# Mutating a minibinder against UPF0102 protein GPUN_2166

The target is UPF0102 protein GPUN_2166, from Alteromonadaceae.

Target sequence: MQSDTKHDQGKRAGQVAESKAKHYLESQGLRFIMQNFRVPQGEIDLIFKDMQQWVFVEVKYRGSSIRGHAAEYFTASKRSKMNKAIMCFLQQRNLNIHHTSLRIDVIAIDDTKLTWLDSV

Starting minibinder: MLSLLFRAYKEILEEQKKNPRRRLRAIFEVKENGTSEVTLDGEMVAEIAKRMGKDPEDITEEELHEFMREYLKKKGINPELFFKSLKKNQ

Predicted structure:
Amino acid sequence: MQSDTKHDQGKRAGQVAESKAKHYLESQGLRFIMQNFRVPQGEIDLIFKDMQQWVFVEVKYRGSSIRGHAAEYFTASKRSKMNKAIMCFLQQRNLNIHHTSLRIDVIAIDDTKLTWLDSV
Amino acid sequence: MLSLLFRAYKEILEEQKKNPRRRLRAIFEVKENGTSEVTLDGEMVAEIAKRMGKDPEDITEEELHEFMREYLKKKGINPELFFKSLKKNQ
């Protein structure tokens, strides 16, 4: 009898957080492209276009946490894996990274606050 | 224990010092008053400091809250509902 563990609640909260981030960024004028892009090398939570710029988004849910700076959610290890996934995404679309405008954003979500750190 | 609002204020100041080109925005929702959003960002931090005639780092929690009460009233948002929603996380 382990179907309603803290792990399952965290998974559902993470899915809610992703949806909230998506709708918020759309409300800010970004055009949604894709979510949950996954390759063996890494993954990207949300992908948008901001005019001509590709925006790759990491979403983190902290629940009712009052600790941790938003930048702490985007570690060097996560950045490395995300960069690999971005390279795969661009390659699938025949885009050259050196001639493609892109950025990585972080969205951290608490119960009453959404924090948006752009161009990390 | 600092309020959620004041912690966001300090977080914005810290990020601006570390990386001035990067913008950090804290967005607060007021669910009990319908769907209202209040954004605290670097522009608001500068406005608060200007209004108080102080460096942003010297702004107290009480001064931030006083500014926010007036700001919310002008926006038609009930300040007590806003602050009540923030206290749920403390």

Every structure here is modeled and every binding effect is a prediction, so nothing below is a measurement.

## I27V and N89L

Problem: The starting binder is the first template, the best design so far. Its I27 packs against target Y24 and L114, and its N89 hydrogen-bonds to target T112. What do I27V and N89L do?

Solution: The candidate is predicted to bind worse and is dropped. V27 keeps the same partners, while L89 touches T112 without the hydrogen bond. That loss, or valine's smaller hydrophobic surface, could be responsible.

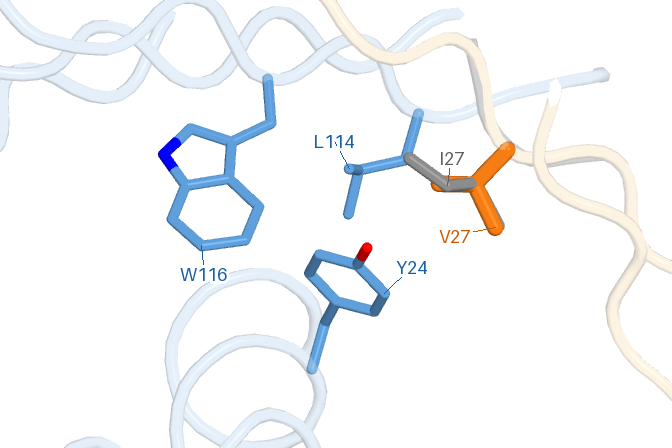
I27V beside target Y24, L114 and W116, with the old side chain gray, the new one orange and target residues blue. Here and below, any dashes link polar atoms that lie close in one sampled model; the text counts only contacts that most of the models share.

## R22L and F28L

Problem: Binder loop residue R22 rests on target L117 and V120, near the like-charged R79. Binder F28 lies against target K113. Can leucine replace both?

Solution: This pair comes out far behind in the prediction. The model finds no reliable pose, so contacts cannot explain the result.

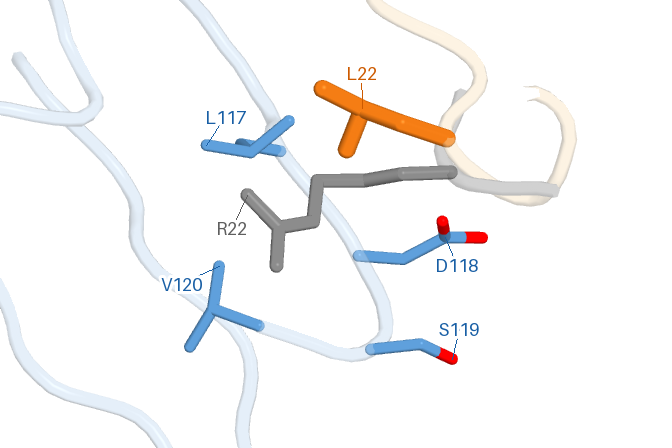
R22L overlaid on the template's pose, near target L117 and V120.

## S85V

Problem: S85, in the binder's fourth helix, grazes target T112. Does valine make a difference?

Solution: Predicted binding is about the same, and the template stays. V85 packs against T112 while binder E15 loses contact with target H69, possibly an even trade.

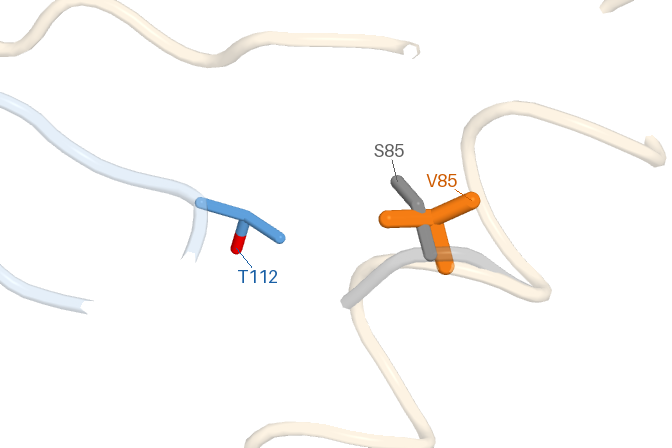
S85V beside target T112.

## E15I, R22K and E29T

Problem: Binder E15 touches target H69 and L117, R22 touches target L117 and V120, and E29 forms a salt bridge with target K20. How do E15I, R22K and E29T fare?

Solution: Together they are predicted to bind worse. I15 meets target A70 and L117, K22 touches only V120, and T29 keeps a backbone bond to target T112. The salt bridge disappears, as does a hydrogen bond from binder R23 to target D118, and these polar losses may outweigh the new packing.

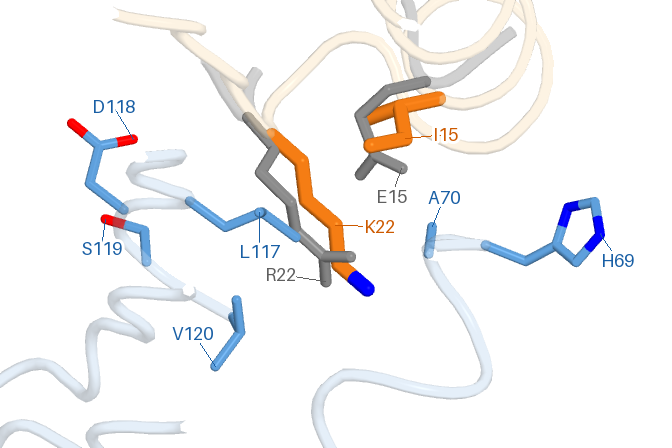
R22K and E15I near target H69, A70, L117 and V120.

## A26F

Problem: A26, in the binder's first strand, offers target K113 just a methyl group. What happens with a phenylalanine ring?

Solution: A26F comes out far ahead in the prediction and becomes the template. F26 reaches both K113 and T115 on the target strand. The ring probably covers surface that alanine leaves open, outweighing lost contacts from binder E15 to target H69 and binder L24 to T115.

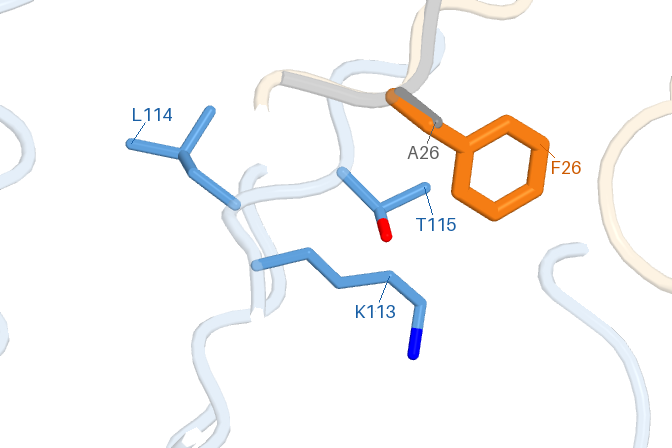
A26F beside target K113, L114 and T115.

## E11R, R22L and I27A

Problem: Binder E11 touches target H69, and I27 touches target Y24 and L114. R22 now adds a hydrogen bond with the target's S119 backbone to its packing. What follows from E11R, R22L and I27A?

Solution: The candidate is predicted to bind far worse, with no dependable pose. A charge reversal, a lost hydrogen-bond donor and a smaller hydrophobic side chain are all possible causes.

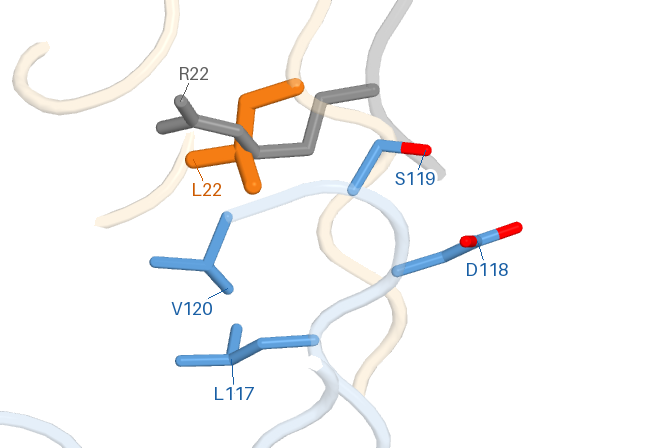
R22L near target L117, S119 and V120.

## F26H and N89L

Problem: Binder F26 covers target K113 and T115, while N89 only brushes target D111 and T112. How do F26H and N89L compare?

Solution: This candidate is predicted to bind better, and both mutations carry forward. H26 packs against K113 and hydrogen-bonds to it, L89 meets D111, and binder E29 gains packing on T112. A polar ring may suit this polar patch, though neither mutation is tested alone.

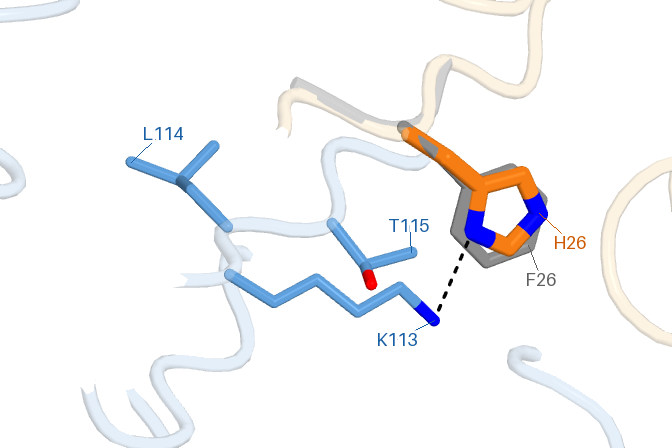
F26H beside target K113, L114 and T115.

## E11H and R25I

Problem: Binder E11 touches target H69. Binder R25 pairs backbones with target W116, packs against it and forms a salt bridge with target D118. What do E11H and R25I change?

Solution: In the prediction, they come out far behind. The pose differs: H11 grazes target K113, and I25 takes over I27's partners, target Y24 and L114. The strand appears to slip by two residues, perhaps because isoleucine suits that hydrophobic site and the salt bridge is gone.

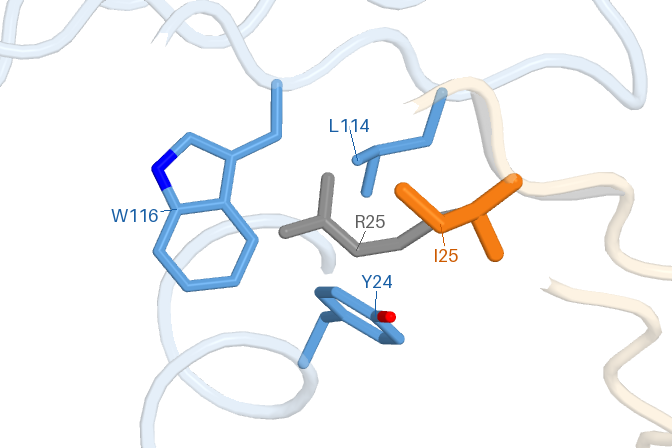
R25I near target Y24, L114 and W116, with the template overlaid on the candidate's pose.

## R23I and H26L

Problem: Binder R23 pairs backbones with target D118, and H26 hydrogen-bonds to target K113. What about the hydrophobic pair R23I and H26L?

Solution: Predicted binding is far worse, and the binder cannot be placed with confidence. Removing two polar side chains may matter, but no contacts are available to confirm it.

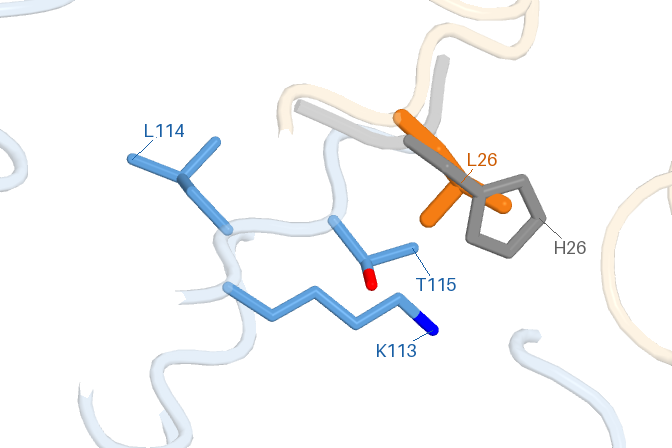
H26L overlaid on the template's pose, beside target K113 and T115.

## R25V

Problem: Binder R25 engages both W116 and D118 on the target. What does R25V do alone?

Solution: It comes out behind in the prediction. V25 retains backbone pairing and packing with W116 but cannot form the salt bridge, and binder R23 now sits near the like-charged target R103. Arginine's charge probably contributes here.

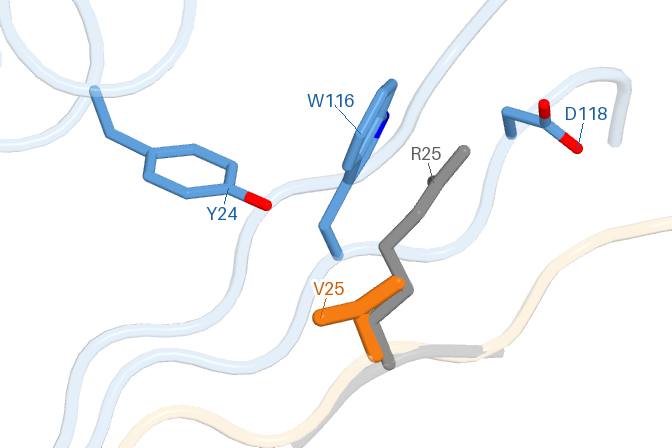
R25V beside target Y24, W116 and D118.

## L4Q, R25F and E29D

Problem: Binder L4 grazes target K113, R25 bridges to target D118, and E29 bridges to target K20 while pairing backbones with T112. Where do L4Q, R25F and E29D lead?

Solution: The candidate is predicted to bind far worse, and its pose shifts. F25 holds on to target W116, but Q4 and D29 only brush T112. Losing both salt bridges and a backbone bond likely hurts, and aspartate may be too short to reach K20.

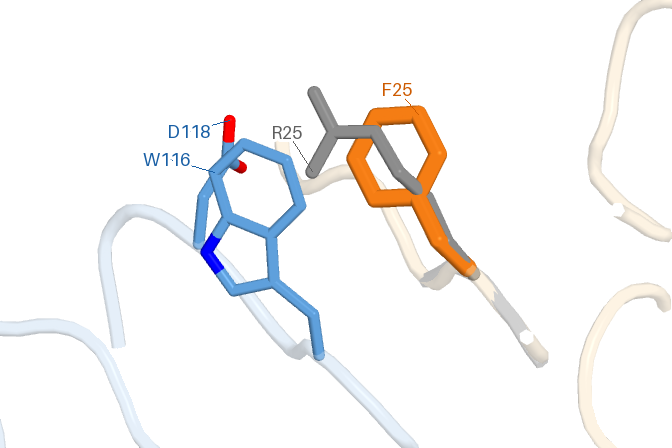
R25F beside target W116 and D118.

## A8L, E37L and S85T

Problem: Binder A8 and S85 make no steady target contact, and E37, in the second strand, skims target Y24. What do A8L, E37L and S85T do?

Solution: They come out ahead in the prediction and join the template. L8 packs against target K113, L37 settles on Y24, and T85 grazes target T112. Binder H26 gains packing and a hydrogen bond with target T115, and L89 reaches K113. Added hydrophobic contact around the central strand is a plausible reason, though no single mutation can be credited.

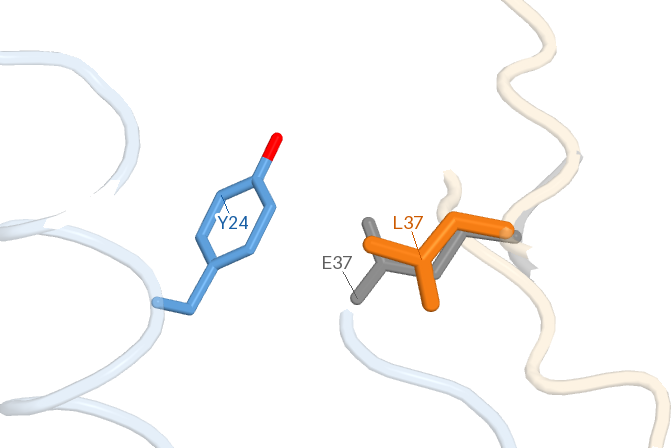
E37L beside target Y24.

## E15M and L24A

Problem: Binder E15 touches target L117, and binder L24 sits against target A70 and L117. How does E15M with L24A fare?

Solution: It is predicted to bind far worse. M15 reaches A70 and L117, but A24 only skims the target. Binder R22 also loses L117, and L37 loses target Y24. Methionine apparently cannot make up for the missing leucine.

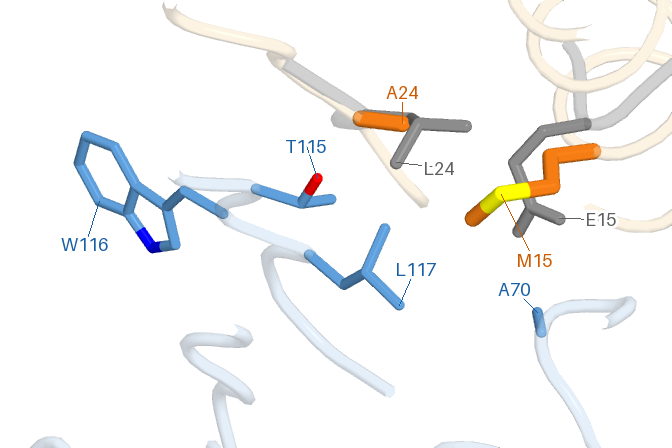
L24A and E15M near target A70, W116 and L117.

## R23Q, R25I and E29K

Problem: Binder R23 and R25 form salt bridges with target D118, and E29 forms one with target K20. What happens with R23Q, R25I and E29K?

Solution: The prediction puts this candidate far behind. In a different pose, Q23 pairs with target W116, I25 pairs with target L114, and K29 has no steady partner. This repeats the two-residue slip, suggesting that the charge pairs help align the strand.

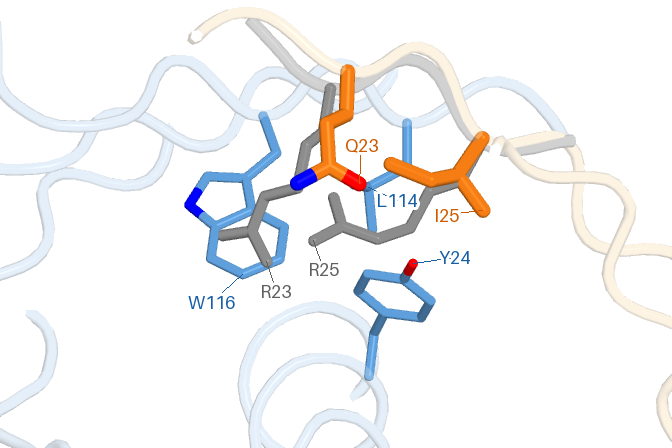
R25I and R23Q near target Y24, L114 and W116, with the template overlaid on the candidate's pose.

## L4F, R22I and R25W

Problem: Binder L4 has no steady contact, R22 hydrogen-bonds to the target backbone at S119 and V120, and R25 engages target W116 and D118. What do L4F, R22I and R25W bring?

Solution: Binding is predicted to be far worse, and no trustworthy pose emerges. The replacements cannot reproduce the arginines' polar interactions, a possible but unconfirmed cause.

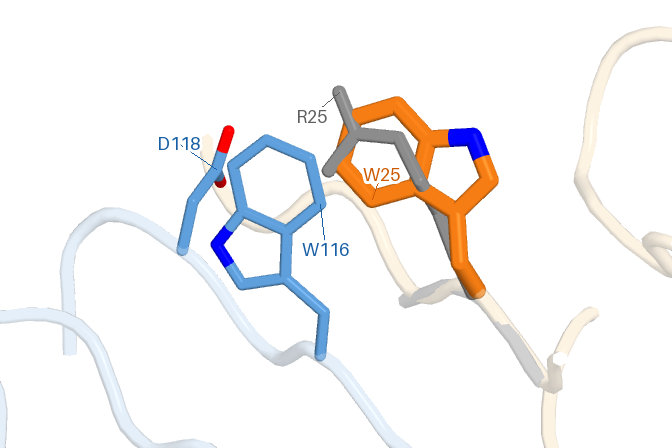
R25W overlaid on the template's pose, beside target W116 and D118.

## E11H

Problem: E11, in the binder's first helix, now hydrogen-bonds to the backbone of target A70. What does histidine do on its own?

Solution: E11H comes out far behind in the prediction. H11 bonds to the target's G68 backbone instead and packs against G68 and H69. Glutamate may be the better partner for this backbone, but the contacts do not readily explain so large a drop.

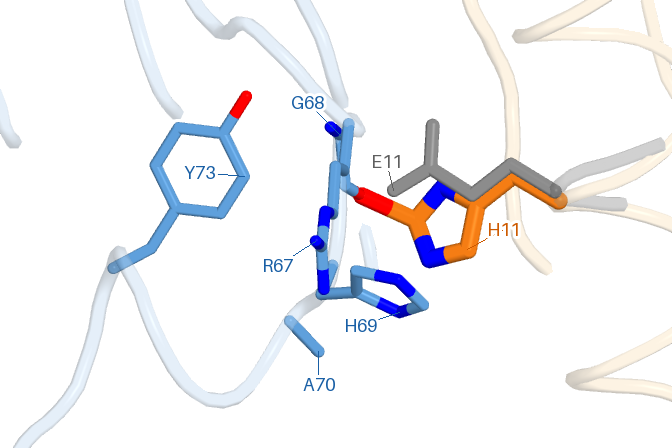
E11H near target G68, H69 and A70.

## L24V, E29I and L89A

Problem: Binder L24 touches target A70 and L117, E29 bridges to target K20, and L89 lies against target D110 and K113. How do L24V, E29I and L89A compare?

Solution: The trio is predicted to bind far worse. V24 loses A70, I29 loses the salt bridge, and A89 contacts target S65 and T112 instead. Binder E15 also loses L117. Smaller side chains and the missing charge may each contribute.

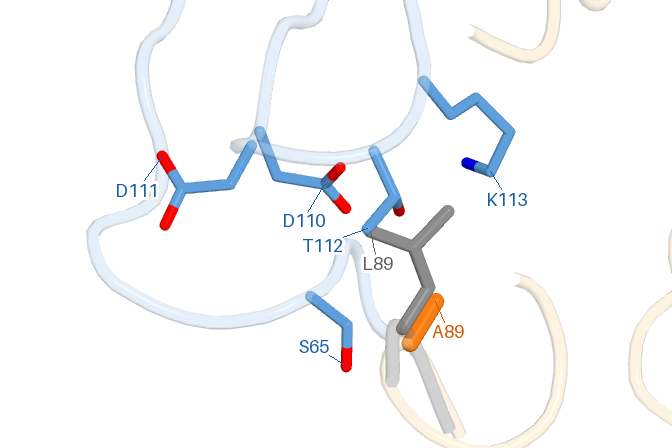
L89A near target S65, D110, T112 and K113.

## L24I and I27L

Problem: Binder L24 contacts target A70 and L117, while I27 contacts target Y24 and L114. What if leucine and isoleucine trade places?

Solution: The swap comes out far behind in the prediction. L27 keeps its partners, but I24 loses A70. Binder E15, R25 and L37 lose their links to target L117, D118 and Y24, respectively. Since size is unchanged, side-chain branching probably matters at one or both positions.

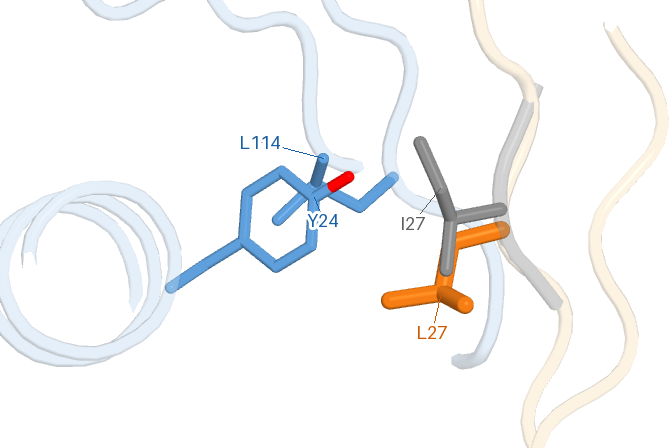
I27L beside target Y24 and L114.

## E11L, L24R and I27L

Problem: Binder E11 bonds to target A70, L24 packs against target A70 and L117, and I27 meets target Y24 and L114. What results from E11L, L24R and I27L?

Solution: This candidate is predicted to bind far worse, with no convincing pose to inspect. Putting a charge in a hydrophobic site and removing glutamate's hydrogen bond are plausible causes.

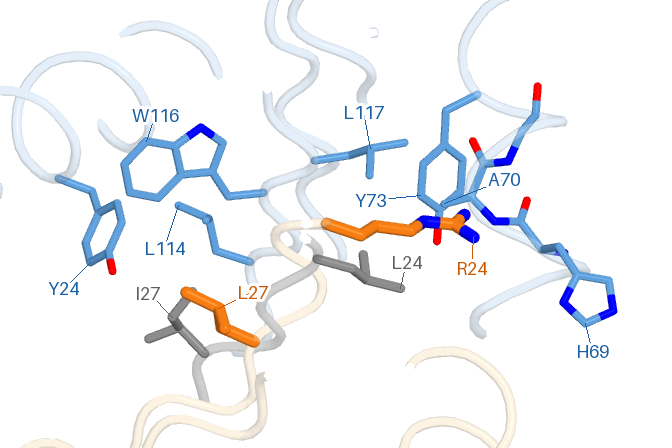
I27L and L24R overlaid on the template's pose, near target Y24, A70, L114 and L117.

## What the predictions favor

The best design carries A8L, A26H, E37L, S85T and N89L. It is predicted to bind far better than the start, with a confidently modeled interface.

Final sequence: MLSLLFRLYKEILEEQKKNPRRRLRHIFEVKENGTSLVTLDGEMVAEIAKRMGKDPEDITEEELHEFMREYLKKKGINPELFFKTLKKLQ

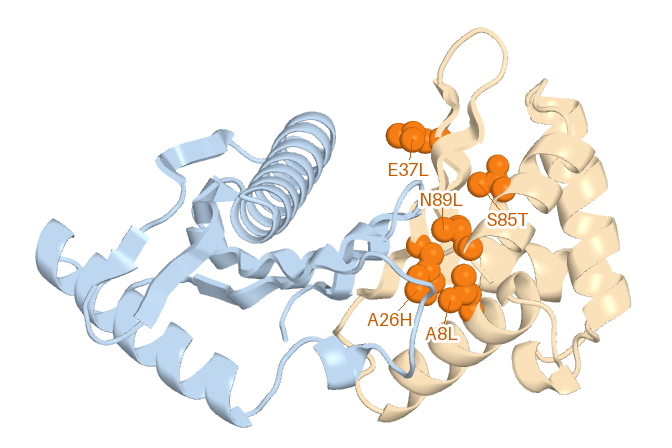
The final complex, with the target pale blue, the binder pale orange and side chains that differ from the start as orange spheres.

The predictions favor a binder strand whose R23, R25, I27 and E29 pair backbones with target D118, W116, L114 and T112. Complementary charges flank it: R23 and R25 face target D118, and E29 faces target K20. Between them, the favored hydrophobic shapes are leucine at binder position 24, against target A70 and L117, and isoleucine at 27, against target Y24 and L114.

A ring at binder position 26, over target K113 and T115, gives the clearest predicted gain. Phenylalanine shows this alone, and the final histidine adds a hydrogen bond. Binder leucines at 8, 37 and 89 extend the packing, though each arrives alongside other mutations. Binder E11 and R22 supply hydrogen bonds to the target backbone.

The predictions argue against histidine at binder position 11 and hydrophobic replacements for R25. On evidence from combined mutations, they also discourage replacing R22, R23 or E29, and shrinking or reshaping L24 and I27.